Reshaping a nanobody interface with protein Syd

The nanobody covered a mixed surface on protein Syd from Psychrosphaera: one face of a helix, hydrophobic side chains on the neighbouring strands, and loops carrying tryptophans and several acidic residues. All structures and outcomes described here were computed predictions, untested by experiment.

Target sequence: MSKNTDLTQAWTQFIQQWLTEADQVGFPEIEPDENWPSPCEFSEHGKTYWRPVLVDEHTDVALGFANVEEALGITLNQQFIEFFTLYFADGINAVHDKGPLQFLQAWSQSDFERLQQNVIGHLLMKHKLKQSPTLFFAVTDEDDLNLVIDNSTGEVCLEYVGKPPHEVVAPDLASFIRKAKPVVKG

Starting nanobody sequence: ELQLVESGGGLVQAGGSLTVSCAASGFPFSDYMMGWSRQAPGKERELVAGISMYGFTYYADTVKGRFTISRDNAKNTLYLQMNSLKPEDTAMYYCARGRTLSWARGKYDYWGQGTQVTVSG

Residues were numbered sequentially along each chain, not by an antibody scheme. At the start, the binder's first loop, CDR1, lay beside target Asp143 and Asp144. CDR2 followed the target helix from Arg114 to Met125, while CDR3 reached across the strands toward target Asp90 and Trp107.

With proline in place of Arg99, predicted binding rose. The arginine, in CDR3, had rested on target Val139 and hydrogen-bonded to the backbone of Thr140, whereas proline made no consistent contact in this model. Elsewhere, binder Tyr58 and Trp103 gained hydrogen bonds to target Asn118 and Asp111 respectively, although binder Lys107 lost its salt bridge to target Asp90. Proline restricts the backbone, so it may have helped by shaping the loop. This mutant became the best design so far.

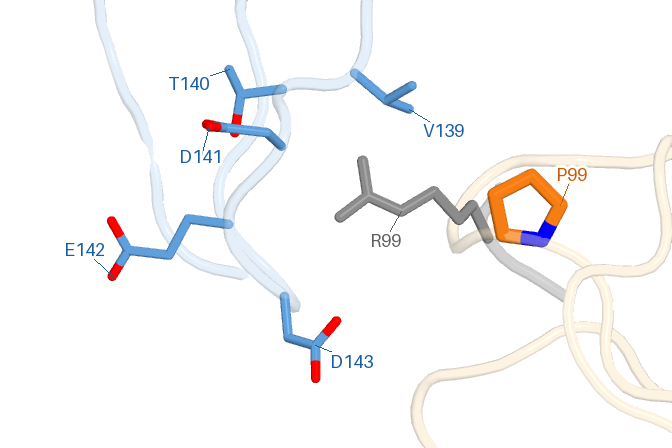
Proline in place of Arg99 near target Val139 and Thr140, with the old side chain gray, the new one orange and target residues blue. Throughout, dashed lines are the polar contacts of just the one model drawn; the text follows the consensus of the predictions, so the two can differ.

Lysine in place of Tyr58, glutamate in place of Trp103 and glutamine in place of Lys107 were together likely a large setback. The mutant could not be placed reliably on Syd and was discarded. Binder Tyr58 had touched target Arg114 and Asn118, and Lys107 had only grazed the surface, but Trp103 had nestled among target Phe84, Leu104, Leu115 and Phe136. Burying a charge in that hydrophobic pocket was a plausible cause, though it was not tested alone.

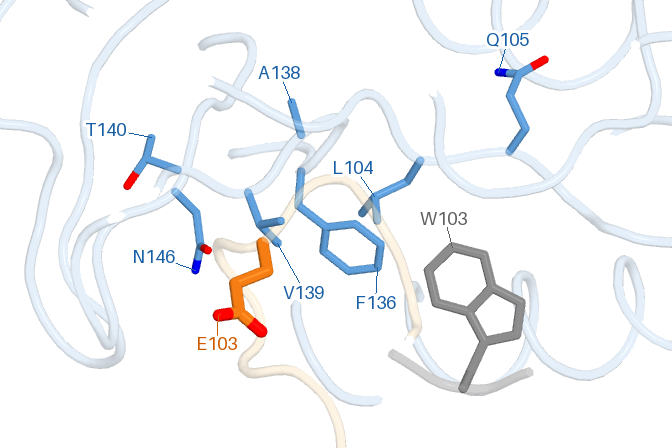
Glutamate in place of Trp103, laid onto the earlier design's pose, near target Leu104, Gln105 and Phe136.

With tyrosine in place of Pro28 and lysine in place of Phe56, the predicted interface was far worse than that of the best design so far. No dependable pose emerged, and neither mutation was kept. Binder Pro28 had merely brushed target Asp144, while Phe56 had lain against target Gln117, Asn118 and Gly121. A glycine leaves a flat patch on a helix, which may have suited a ring better than a flexible, charged chain.

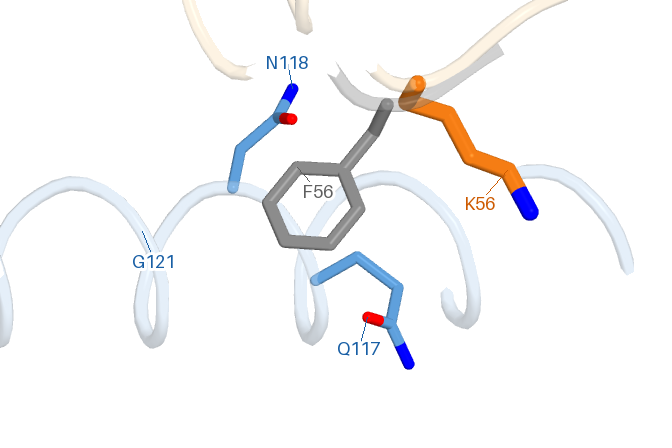
Lysine in place of Phe56, beside target Gln117, Asn118 and Gly121.

The model suggested that methionine in place of Phe56, phenylalanine in place of Tyr58 and leucine in place of Arg105 greatly hindered recognition of Syd. These mutations removed, respectively, a ring lying on the helix, a hydroxyl near target Asn118, and a cationic side chain resting on target Trp36 and Trp107. Without a trustworthy pose, their effects could not be separated, and the mutant was dropped.

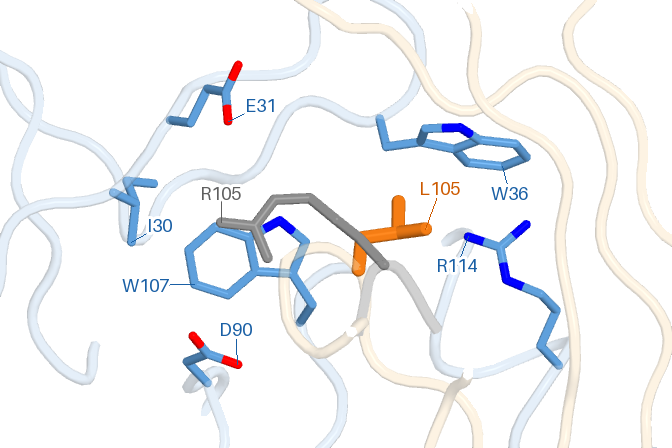
Leucine in place of Arg105, near target Trp36, Asp90 and Trp107.

Tyrosine in place of Trp103 was predicted to be favorable, and it was carried forward. The tryptophan had hydrogen-bonded to both the side chain and the backbone of target Asp111. Tyrosine still lay against target Asp111 and Leu115 but bonded to the backbone of Gln105. This single mutation suggested that the pocket suited a smaller aromatic ring whose polar tip could reach a backbone partner.

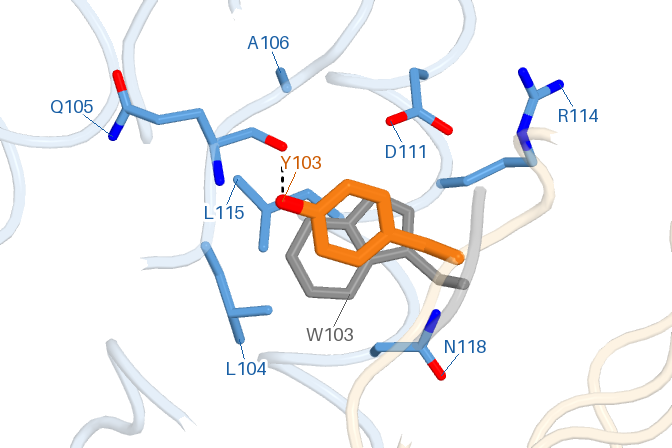
Tyrosine in place of Trp103, among target Leu104, Gln105, Asp111 and Leu115.

For the mutant with threonine in place of Pro28 and valine in place of Leu101, binding was expected to be stronger than that of the best design so far. Threonine gave up most of the proline's contact with target Asp143 and Asp144. Valine kept the leucine's contacts with target Phe136 and Asn146 but no longer reached Leu104 or Val139. These losses did not explain the gain, which may have been indirect: binder Tyr32 acquired a hydrogen bond to target Asp144, and binder Phe56 settled against target Asn118. Both mutations were kept.

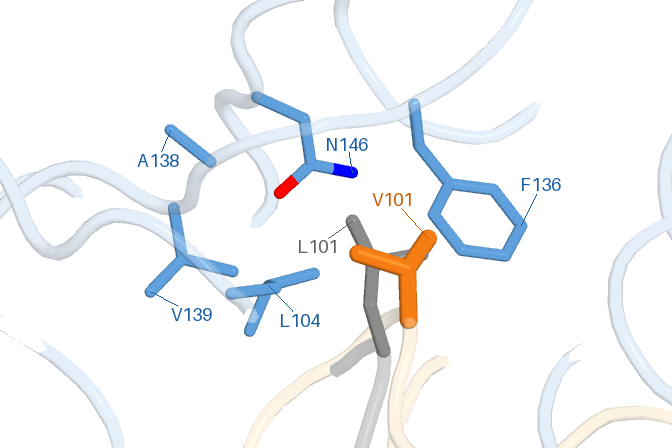
Valine in place of Leu101, near target Leu104, Phe136, Val139 and Asn146.

Given asparagine in place of Asp31, phenylalanine in place of Tyr58 and serine in place of Ala104, computed binding rose, and all three were retained. Binder Asp31 had sat close to the like charge of target Asp144, and the neutral amide replaced that repulsion with a hydrogen bond. Phe58 gave up the tyrosine's bond to target Asn118 but touched Trp36 as well as Arg114. Ser104 exchanged the alanine's contact with target Arg114 for a hydrogen bond to Asp111. Each change made chemical sense, but none could be credited alone.

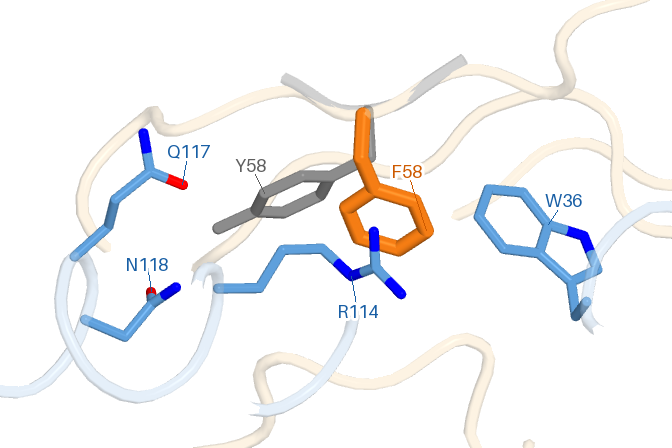
Phenylalanine in place of Tyr58, near target Trp36, Arg114 and Asn118.

Aspartate in place of Phe58, with alanine in place of Thr100, was likely a setback and was not adopted. The aspartate stayed against target Trp36 and Arg114 and even formed a salt bridge with the arginine. Alanine, however, lost the threonine's hydrogen bond to target Asn146 and scarcely reached Val161. Charged groups must shed water to pair, and the new bridge apparently did not repay the loss of a ring and a hydrogen bond.

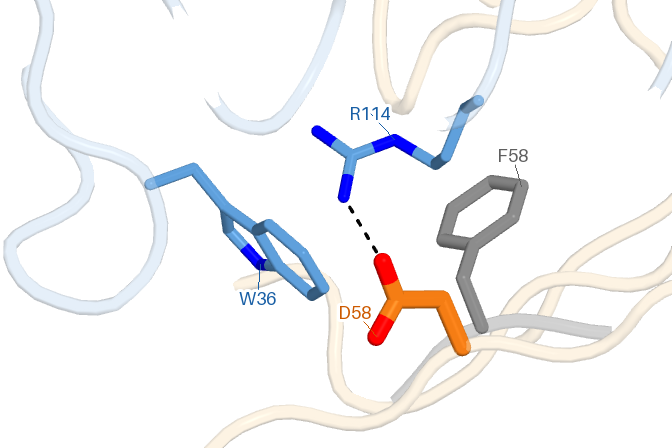
Aspartate in place of Phe58, beside target Trp36 and Arg114.

With serine in place of Thr100, proline in place of Arg105 and arginine in place of Gly106, the modelled interface was about equal to that of the best design so far, which was left unchanged. Serine preserved the bond to target Asn146 but not the contact with Val161. Binder Arg105 had lain on target Trp36 and Trp107 and paired with Asp90, whereas proline sat against target Trp36 and Arg114. Where glycine had made no lasting contact, Arg106 reached target Ile30, Trp107 and the backbone of Glu31, though without a salt bridge. Gains and losses seemed to cancel.

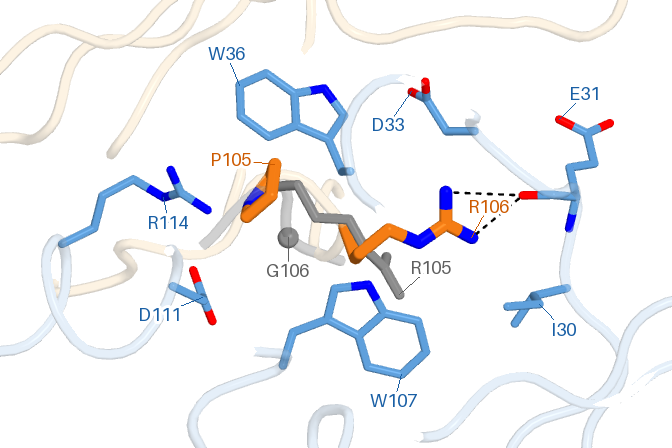
Proline in place of Arg105 and arginine in place of Gly106, near target Ile30, Glu31, Trp36 and Trp107.

Modelling suggested that proline in place of Asn31, tryptophan in place of Tyr32 and glycine in place of Arg105 hindered recognition. The new CDR1 residues touched target Asp143 and Asp144 without the hydrogen bonds of their predecessors. Glycine bonded through its backbone to target Asp111 but surrendered the arginine's contacts with target Trp36, Trp107 and Asp90. Either set of losses could have been responsible, and the mutant was set aside.

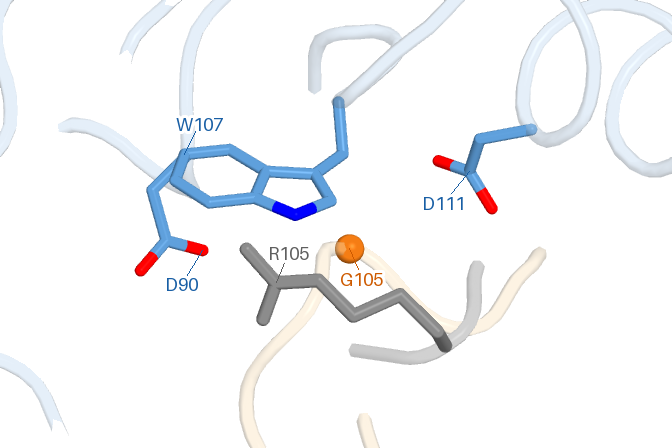
Glycine in place of Arg105, with the old binder laid onto the new pose, near target Asp90, Trp107 and Asp111.

Leucine in place of Asn31, with tyrosine in place of Phe58, was predicted to be strongly unfavorable and was rejected. Leucine lay against target Asp144 and Val161 but could not hydrogen-bond to the aspartate, and binder Tyr32 lost its bonds to that residue too. Tyr58 touched target Arg114 but no longer Trp36. A carboxylate deprived of partners beside a nonpolar side chain may have contributed to the cost.

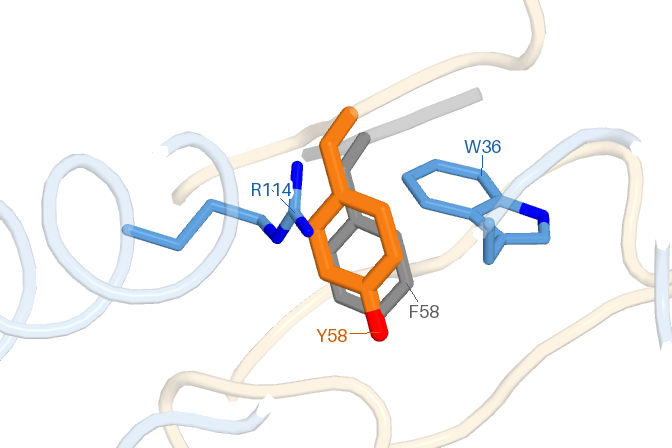
Tyrosine in place of Phe58, beside target Trp36 and Arg114.

For the mutant with proline in place of Arg105, arginine in place of Gly106 and glutamine in place of Lys107, expected binding was stronger than that of the best design so far, and all three mutations were carried forward. Pro105 again rested on target Trp36 and Arg114. This time Arg106 took over the salt bridge to target Asp90 while touching Ile30 and Trp107. Gln107 traded the lysine's bond to the backbone of target Gly91 for one to Gln102, and the backbones of binder Val101 and Ser102 bonded to target Asn118. Unlike the earlier mutant with this proline and arginine, this one kept Thr100 and removed a lysine beside target Asp90, and either difference may have mattered.

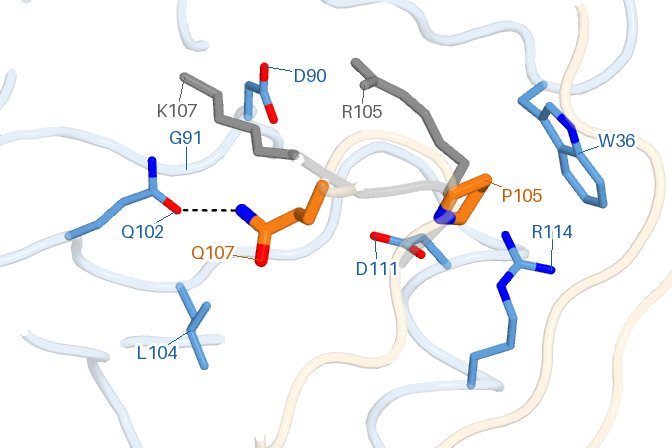
Proline in place of Arg105 and glutamine in place of Lys107, near target Trp36, Asp90, Gln102 and Arg114.

With threonine in place of Tyr32, aspartate in place of Ser104 and alanine in place of Arg106, predicted binding dropped sharply. The mutant found no convincing position on Syd and was discarded. The old residues had engaged target Asp144, Asp111 and Asp90 respectively. Shortening a hydrogen-bond donor, setting one acid beside another and deleting a salt bridge probably made a poor match for this acidic surface.

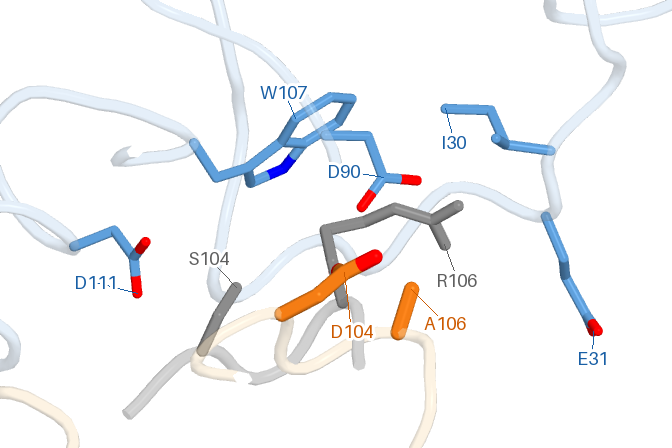
Alanine in place of Arg106 and aspartate in place of Ser104, near target Asp90, Trp107 and Asp111.

Arginine in place of Pro105, with proline in place of Arg106, was likely a large setback and was not kept. Arg105 recovered its contacts with target Trp36, Trp107 and Asp90, but Pro106 found no stable partner. In the binder's framework, Glu44, Glu46 and Leu47 lost interactions with target Pro32, Asn35 and Trp36 respectively. Since arginine at position 105 had served in earlier designs, proline at 106 was the likelier cause, perhaps by bending the loop and shifting the binder.

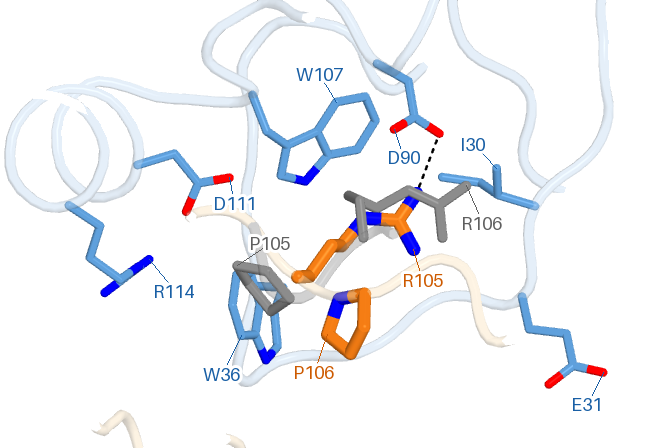
Arginine in place of Pro105 and proline in place of Arg106, near target Ile30, Trp36, Asp90 and Trp107.

With histidine in place of Ser52, histidine in place of Thr100 and phenylalanine in place of Val101, the computed interface was worse than that of the best design so far. His52 lost the serine's hydrogen bond to target Asn118. His100 kept the threonine's partners and added bonds to the backbone of target Asp144 and Leu145, while Phe101 reached target His122 as well as Phe136 and Asn146. The added contacts may have been outweighed by the lost bond or by crowding, and the mutant was dropped.

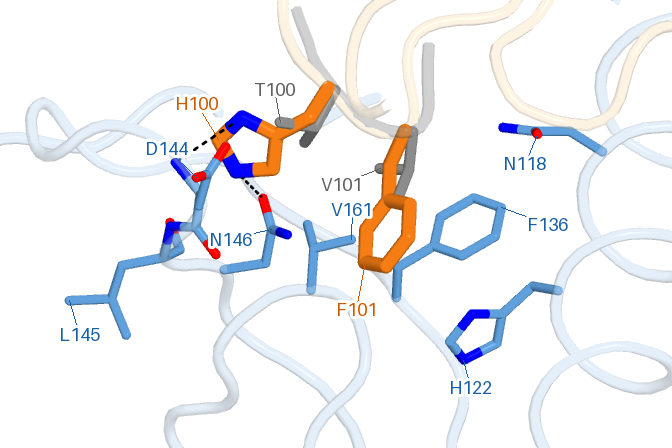
Histidine in place of Thr100 and phenylalanine in place of Val101, near target His122, Phe136, Asp144 and Asn146.

The best design overall therefore carried Thr28, Asn31, Phe58, Pro99, Val101, Tyr103, Ser104, Pro105, Arg106 and Gln107. It was predicted to be far better than the starting nanobody, and its interface was modelled with confidence.

Final nanobody sequence: ELQLVESGGGLVQAGGSLTVSCAASGFTFSNYMMGWSRQAPGKERELVAGISMYGFTFYADTVKGRFTISRDNAKNTLYLQMNSLKPEDTAMYYCARGPTVSYSPRQYDYWGQGTQVTVSG

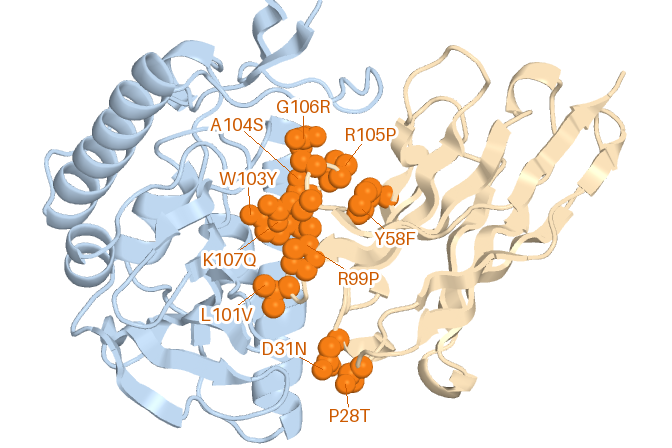
The final complex, with Syd pale blue, the nanobody pale orange and the side chains that differ from the start as orange spheres.

Taken together, the predictions favored a binder with an aromatic residue at position 103, tyrosine over tryptophan, in the pocket lined by target Leu104, Leu115 and Phe136. Around it they favored compact CDR3 residues: proline at 99, valine at 101, and hydroxyl groups at 100 and 104 for target Asn146 and Asp111. They also favored an arginine against target Trp107 and Asp90, best placed at binder position 106 between proline and glutamine. In CDR2, the rings of Tyr54, Phe56 and Phe58 covered the helix and Ser52 bonded to target Asn118, while in CDR1 the neutral donors Asn31 and Tyr32 suited target Asp144.

Most mutations were tried in groups, so the warnings applied less surely to any single position. The predictions disfavored mutants that put charges in place of the binder's interface rings, set acidic or nonpolar groups against the target's aspartates, removed the arginine beside target Trp107, placed proline at binder position 106, or enlarged positions 52, 100 and 101 together.